A protein surface that sets acidic and basic side chains close to aromatic ones poses a mixed chemical problem. A binder has to cover the nonpolar parts while supplying partners for any charges and backbone groups that it shields from water. The site considered here, a patch of helices and adjoining loops on a Cro/Cl family transcriptional regulator, was of this kind, and the binder was a 124-residue nanobody.

Target sequence: MIKCHLSRLMGDRKLKISDVAESTGINRGTITRLYKETATRVDLEVINKLCEFFDCRIEELFEFIKE

Starting nanobody: QVQLQESGGGLVQPGGSLRLSCAASGRKSDAASMGWFRQAPGKGREFVASILVVNGNTDYTDSVKGRFTISRDNAKNTMYLQMNNLKPEDTATYYCARARSASRYMSERRVDHWGQGTQVTVSS

This is the structural model for those sequences.
Amino acid sequence: MIKCHLSRLMGDRKLKISDVAESTGINRGTITRLYKETATRVDLEVINKLCEFFDCRIEELFEFIKE
Amino acid sequence: QVQLQESGGGLVQPGGSLRLSCAASGRKSDAASMGWFRQAPGKGREFVASILVVNGNTDYTDSVKGRFTISRDNAKNTMYLQMNNLKPEDTATYYCARARSASRYMSERRVDHWGQGTQVTVSS
């Protein structure tokens, strides 16, 4: 299972979905689906923009959880 | 190219106050955060405070919490550091900085522009 940590990264910085969308230029719906963990696809460009914005490694944004 | 210019440093007695300013000039900035670092003689440059451009959220190093306040005036493209209850250990060269990331604490490695520095000396 892949866990998306976008909500935690945003919470740590007190950022709203609108703040992230405005700052990164990523579509608000895309941010919303990642935040709510309902996304089934993500573009590599979105991952690049989020990691640059949060100054994080990809493993801080997405975690593969083995059962 | 973006230029950052600090002002407001000086000599002050313990318990006193100073307000540092950082004026940005040049091209439109894509900065996500701005902040202050300081460097005492013979020591590395350390993070002091940061402010997020998008929402004004602030972070501080523990030793200045409750004494220093970072703020930003978007209309003047100027950042401020209000320093109250100053102590001798606050003596340093203070640098304003900007970065394209919204790190919880602004990483020195991610700073893309530095000011020239302003000296703050706290001495009786």

All structures and reported effects on binding came from computation, and none from experiment. Residues were numbered sequentially along each chain, not by an antibody scheme. Each trial was built on and compared with the current lead, initially the starting nanobody.

## Trial 1

N55K in the binder's CDR2 was combined with S103D and S107G in CDR3. The starting design had no reliable placement on the target, so the original residues had no assignable contacts. With these mutations, the binder was predicted to hold the target less firmly. Its placement remained uncertain, and the effects of the new charges and the more flexible glycine could not be separated.

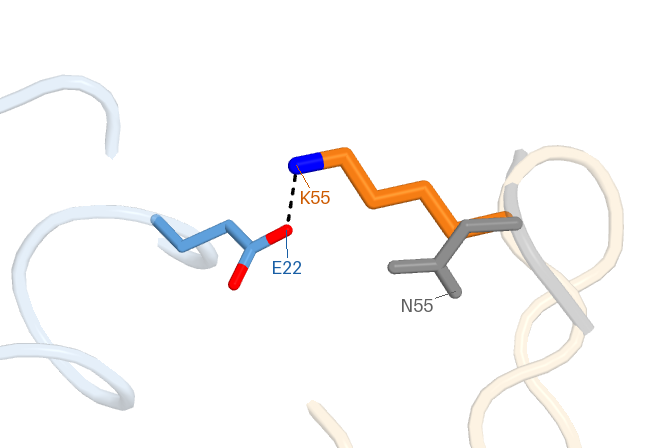
N55K near target E22, with the old binder laid onto the new pose; in the close-ups, old side chains are gray, new ones orange and target residues blue. Throughout, dashed lines are the polar contacts of just the one model drawn; the discussion ignores those that don't recur across predictions.

## Trial 2

S101Y put a large aromatic ring in place of a CDR3 serine with no established partner. The variant was annotated as lowering predicted affinity. Tyrosine can both pack and hydrogen bond, but no dependable pose emerged to show it doing either.

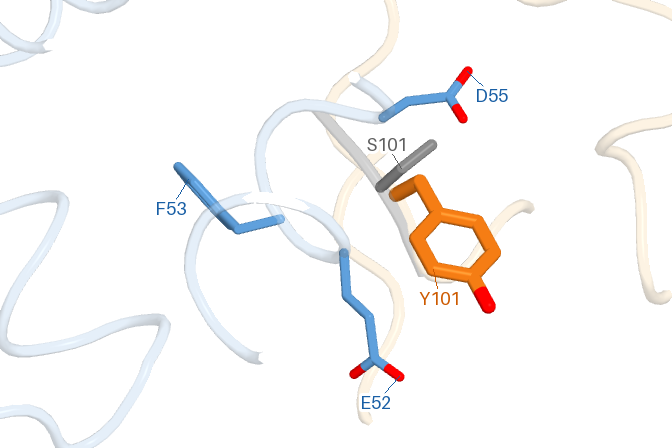
S101Y with target E52, F53 and D55.

## Trial 3

A102P replaced the neighboring CDR3 alanine, whose contacts were also unknown. The predicted affinity class was compromised, and the pose stayed unresolved. Proline restricts a loop and lacks a backbone NH, and either property might have mattered.

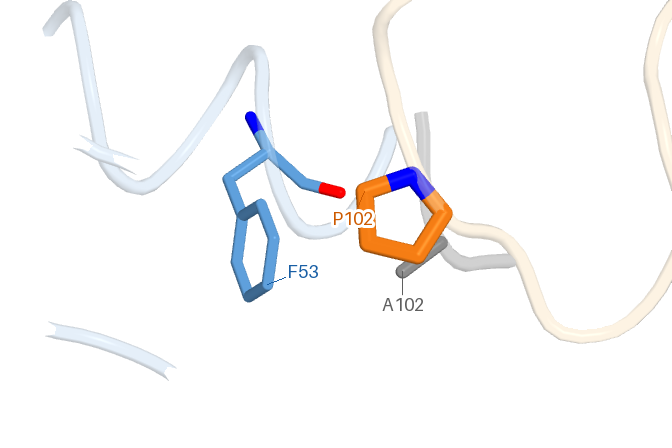
A102P with target F53.

## Trial 4

S101L exchanged the binder's serine, still without a known partner, for an aliphatic side chain. The binder was computed to hold the target less firmly. As with tyrosine, added nonpolar bulk here did not settle the nanobody into a pose, and no contacts were available to explain the loss.

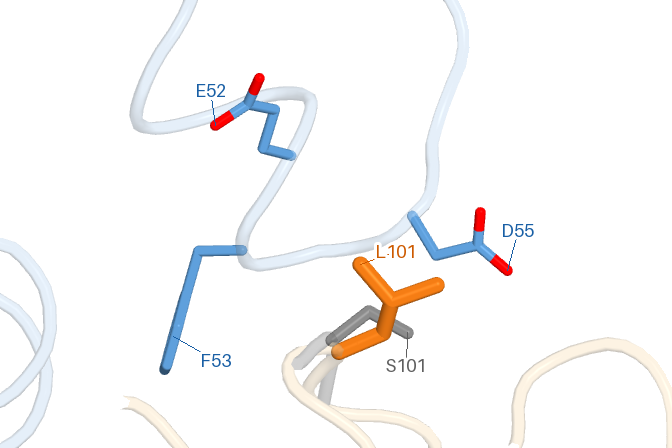
S101L with target E52, F53 and D55.

## Trial 5

A102Q and S103D introduced an amide and a carboxylate at adjacent CDR3 positions, neither of which had defined contacts. The pair was predicted to be affinity-lowering. The complex remained too uncertain to show whether one mutation or both were responsible.

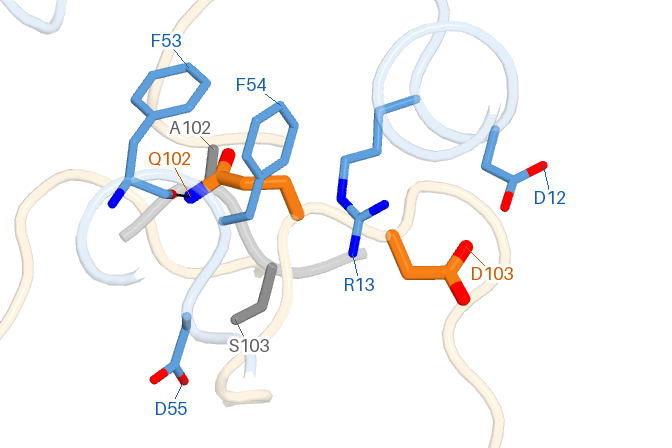
A102Q and S103D with target D12, R13, F53, F54 and D55.

## Trial 6

S103D was made alone, again replacing a serine that could not be located against the target. Modelled affinity was compromised. Although there was still no trustworthy pose, this trial showed that the aspartate was unfavorable without the mutations that had previously accompanied it.

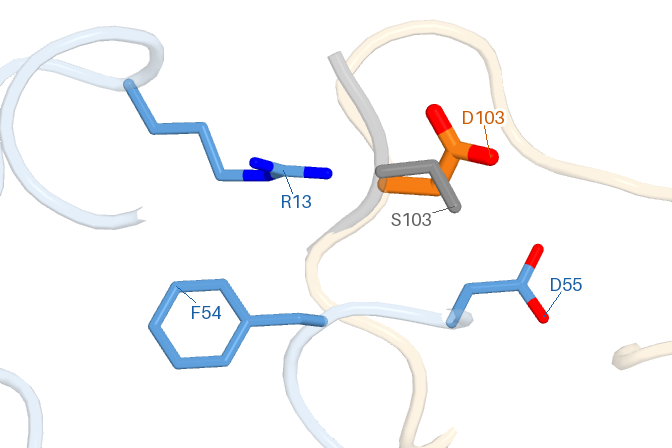
S103D with target R13, F54 and D55.

## Trial 7

N57F replaced a CDR2 asparagine of unknown contacts with phenylalanine. With this mutation, the binder was predicted to hold the target far more firmly, and the variant became the current lead.

A credible pose now appeared, with F57 lying against target R13 and K14. Arginine and lysine carry their charges at the ends of hydrocarbon stems, and an aromatic ring can cover those stems while leaving the tips solvated. Such packing probably helped to fix CDR2 in place. In the same model, binder N55 hydrogen bonded to the target backbone, while CDR3 lay against target F53 and D55.

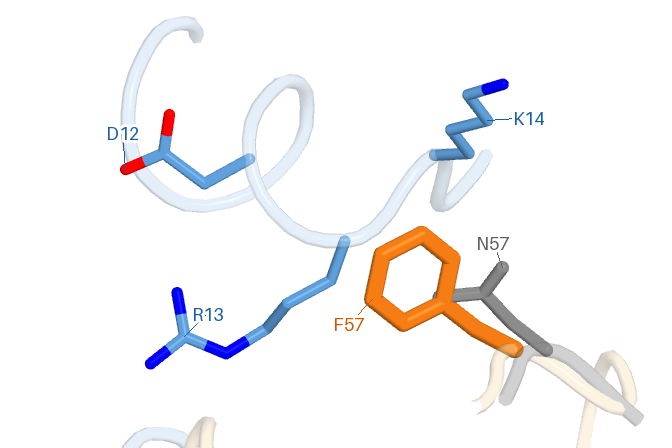
N57F with target D12, R13 and K14.

## Trial 8

N55V and F57Q were made together in CDR2. Binder N55 had hydrogen bonded to the backbone of target R13 and K14, and F57 had packed against the same residues. The variant was annotated as strongly lowering predicted affinity, and the pose was no longer reliable. Valine lacked a hydrogen-bonding side chain and glutamine lacked the ring, so either mutation could have undermined the interface.

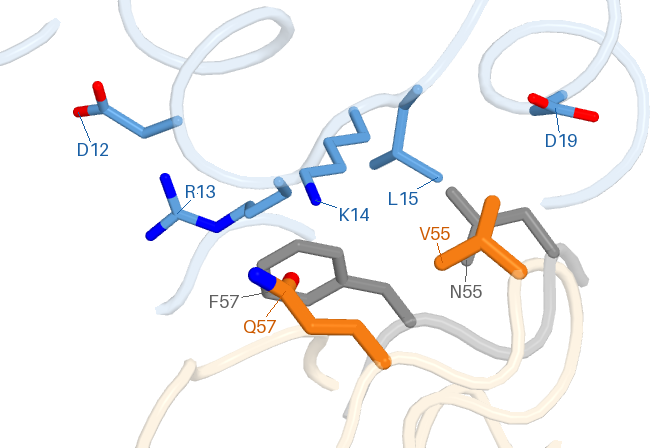
N55V and F57Q with target D12, R13, K14, L15 and D19.

## Trial 9

N55T exchanged the amide that bonded to the backbone of target R13 and K14 for a hydroxyl, leaving binder F57 intact. The predicted affinity class was severely compromised, and the nanobody could no longer be placed with confidence. Polarity alone was evidently insufficient. Threonine is shorter than asparagine and branches at its β carbon, so it probably could not reproduce the hydrogen-bond geometry.

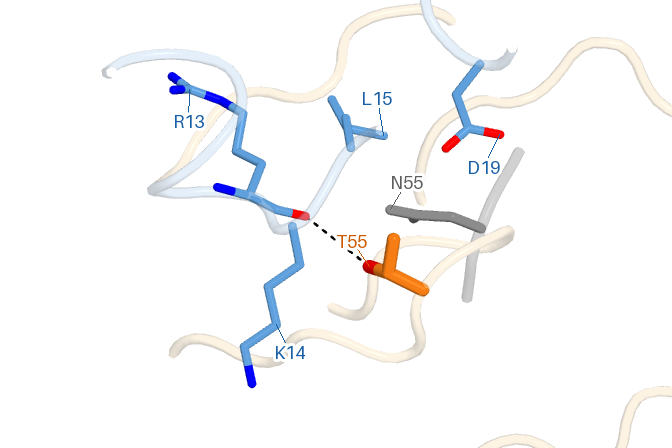
N55T with target R13, K14, L15 and D19.

## Trial 10

L52W enlarged a CDR2 leucine that had packed against target R13, and S103V replaced a CDR3 serine that had rested on target D55. With both mutations, the binder was expected to hold the target much less firmly. No dependable pose remained. Tryptophan may have crowded the arginine, or the branched valine may have fitted poorly beside the aspartate, but neither was tested alone.

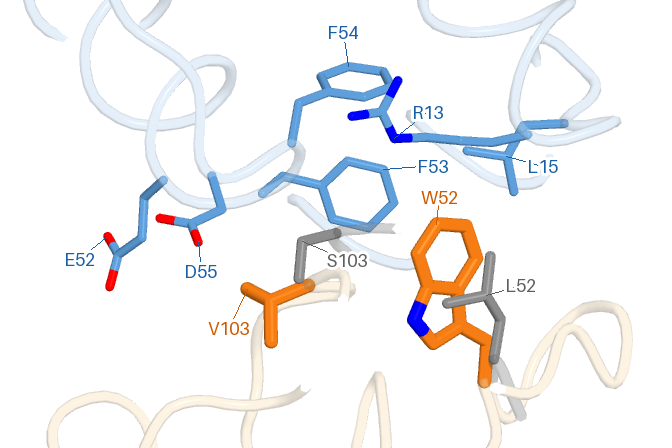
S103V and L52W with target R13, L15, E52, F53, F54 and D55.

## Trial 11

S103D was made in the F57 background, where the binder's serine lay against target D55. The variant was computed to be affinity-lowering. The pose survived and D103 still touched D55, but this brought two negative charges close together. Repulsion was the likely cost, consistent with the same mutation's effect in the starting design.

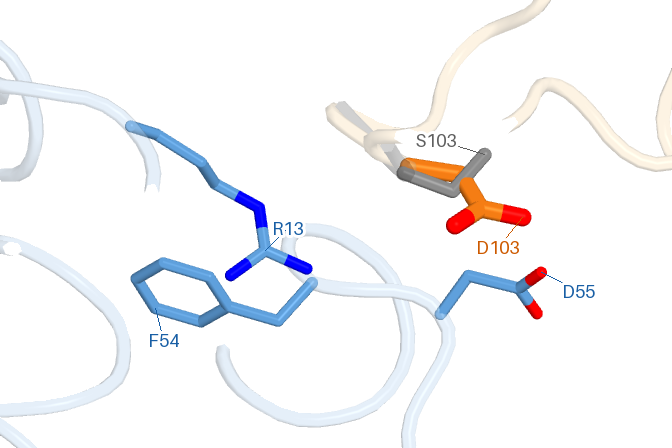
S103D with target R13, F54 and D55.

## Trial 12

F57W was combined with S101N and S103D. Binder F57 had covered target R13 and K14, and both serines had contacted target D55. Predicted affinity was severely compromised, and the placement became uncertain. The loss exceeded that from S103D alone, suggesting a further cost from the larger ring, the asparagine or their combination with the aspartate.

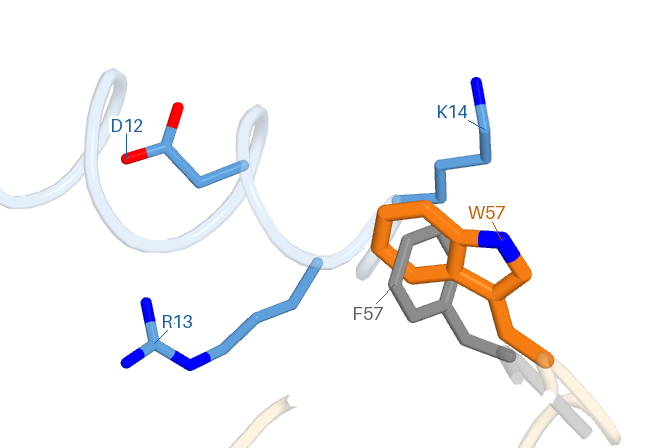
F57W with target D12, R13 and K14.

## Trial 13

S101L was made in the current lead, where the binder's serine packed against target D55. With leucine there, the binder was predicted to hold the target far less firmly, and it lost its defined pose. Leucine had now been unfavorable in both backgrounds. One plausible reason was that a bulky, wholly nonpolar group would shield the carboxylate from water without offering it a partner.

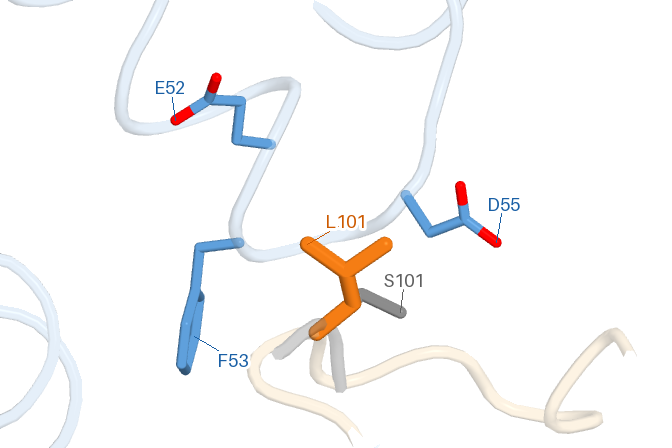
S101L with target E52, F53 and D55.

## Trial 14

A31V in CDR1 and S107R in CDR3 accompanied F57N, which restored the original asparagine. Binder A31 and S107 had made no consistent target contact, whereas F57 had packed against target R13 and K14. The combination was annotated as lowering predicted affinity.

A pose was retained, in which V31 still had no regular partner and R107 lay against target D55 and formed a salt bridge with it. N57 touched K14 but no longer R13. Given the effect of N57F alone, losing the ring probably outweighed any benefit of the salt bridge, although the mutations were not separated.

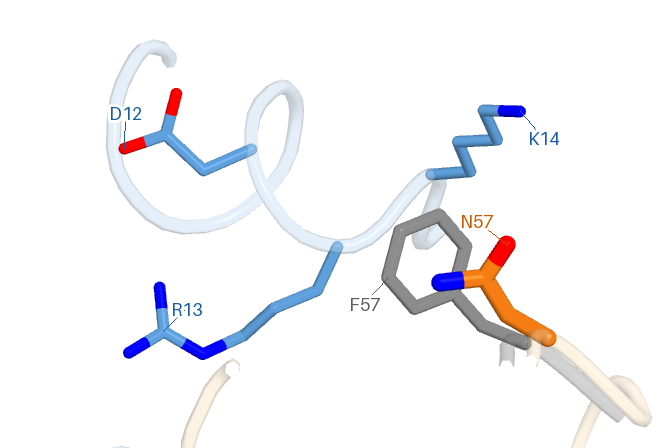
F57N with target D12, R13 and K14.

## Trial 15

N55F placed an aromatic ring at the CDR2 position that had hydrogen bonded to the backbone of target R13 and K14. The modelled affinity class was severely compromised, and no convincing pose was found. The substitution that had helped at position 57 thus did not transfer to position 55. Together with N55T, this suggested a need for the particular shape and bonding pattern of asparagine.

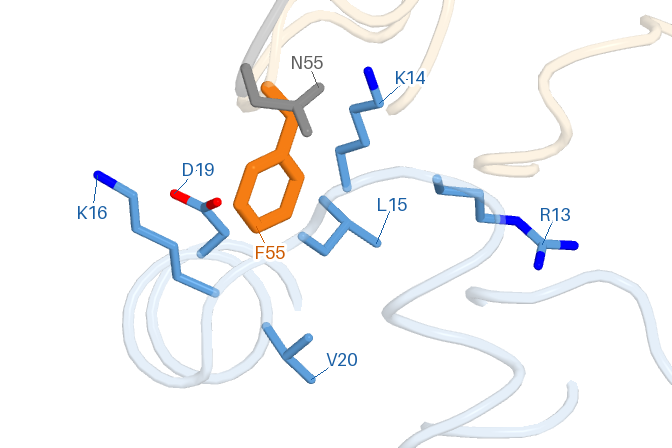
N55F, with the variant laid onto the earlier design's pose, beside target R13, K14, L15, K16, D19 and V20.

## Trial 16

S101R introduced a positive charge in place of the binder serine that lay against target D55. With this mutation, the binder was predicted to hold the target about as firmly as before, and the current lead was kept.

R101 packed against target E52 and D55 and formed a salt bridge with D55, while binder S103 gained a hydrogen bond to the same aspartate. A long side chain was therefore tolerated here, perhaps because it complemented the local charge, as leucine and tyrosine could not. The costs of desolvating and ordering the arginine may have cancelled the new interactions.

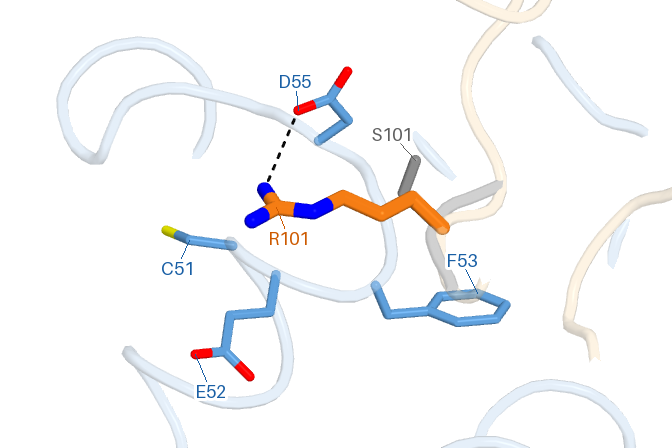
S101R with target C51, E52, F53 and D55.

## Trial 17

A32H in CDR1 was combined with S101T and A102V in CDR3. Binder A32 had touched target F53, and S101 had touched D55. A102 had packed against F53 and used its backbone to hydrogen bond with target R13 and the backbone of F53. The variant was predicted to be affinity-enhancing and became the current lead, carrying all three mutations forward alongside F57.

H32 contacted target S23 as well as F53, and T101 stayed against D55. V102 kept the backbone hydrogen bonds and extended its packing to F54. The backbones of binder S103 and R104 also gained hydrogen bonds to R13. Modest enlargement appeared to fill space around the target's phenylalanines while preserving polar contacts, though this trial could not apportion the gain.

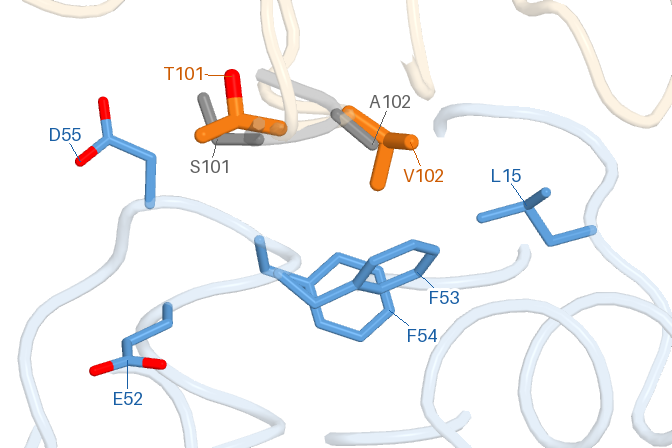
A102V and S101T with target L15, E52, F53, F54 and D55.

## Trial 18

L52I changed the branching of the CDR2 residue that packed against target R13, and S103A removed the hydroxyl from a CDR3 residue whose backbone bonded to that arginine. The predicted affinity class was improved, and both mutations passed into the current lead.

I52 remained against R13, while A103 only grazed target R13, F54 and D55. Binder V102 gained packing against R13, and R104 traded its backbone hydrogen bond to R13 for a hydrogen bond to the backbone of target D12. The benefit may have come from a closer fit around the arginine, but it could not be assigned to either mutation.

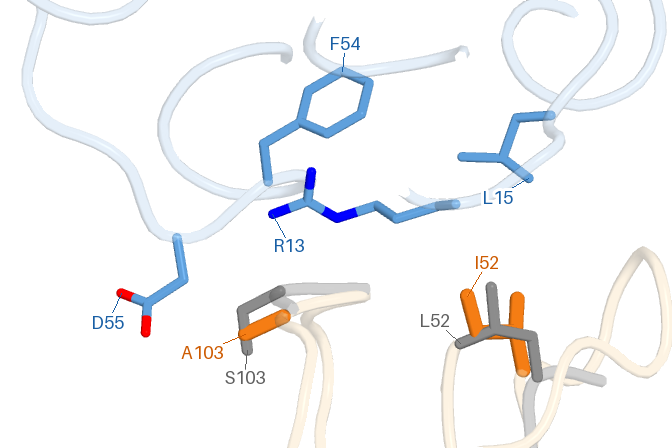
S103A and L52I with target R13, L15, F54 and D55.

## Trial 19

H32A returned the CDR1 histidine, which lay against target S23 and F53, to alanine. With this reversion, the binder was predicted to hold the target less firmly, so histidine was retained. A32 still touched F53 but did not reach S23. This isolated a contribution from H32, probably through the broader surface that its ring covered.

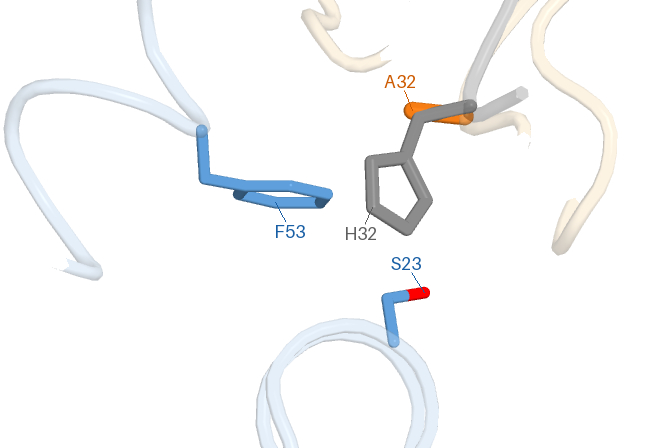
H32A with target S23 and F53.

## The resulting design

The best design overall came from trial 18 and carried A32H, L52I, N57F, S101T, A102V and S103A. Its predicted binding was far stronger than that of the starting nanobody, although its interface was modelled with only moderate confidence.

Final nanobody: QVQLQESGGGLVQPGGSLRLSCAASGRKSDAHSMGWFRQAPGKGREFVASIIVVNGFTDYTDSVKGRFTISRDNAKNTMYLQMNNLKPEDTATYYCARARTVARYMSERRVDHWGQGTQVTVSS

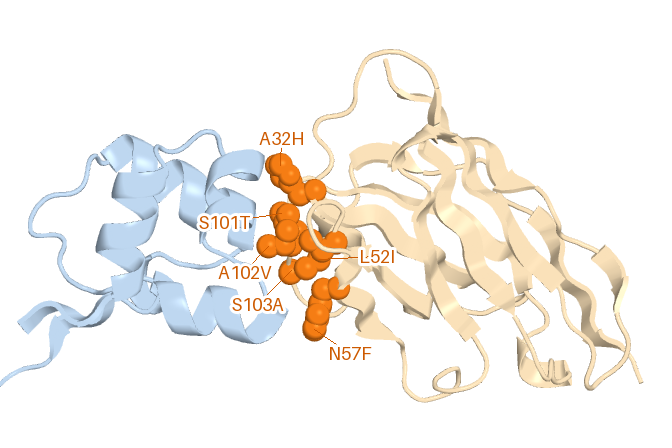
The final complex, with the target in pale blue, the binder in pale orange and side chains that differ from the start as orange spheres.

## What the predictions favored

The predictions favored nonpolar packing around target R13, combined with hydrogen bonds to the adjacent backbone. In CDR2, this meant phenylalanine at binder position 57 against R13 and K14, asparagine at 55 to bond with their backbone, and a medium-sized aliphatic residue at 52. Binder R104 added a hydrogen bond to the backbone of target D12, and V54 packed against target D19, but neither position was varied.

At the target's phenylalanines, the favored design used histidine at binder position 32 to span S23 and F53. A compact nonpolar residue at 102 contacted R13, F53 and F54, with its backbone free to hydrogen bond. Near target D55, the models favored small residues, with serine or threonine at 101 and serine or alanine at 103. Binder R110 formed a salt bridge with D55 in the final model, whereas arginine at 101 had given no net gain.

The predictions argued against replacing binder N55, and against proline at 102, leucine or tyrosine at 101, and aspartate at 103 beside target D55. Tryptophan at 52 or 57 appeared only in unfavorable combinations and remained suspect without having been tested alone.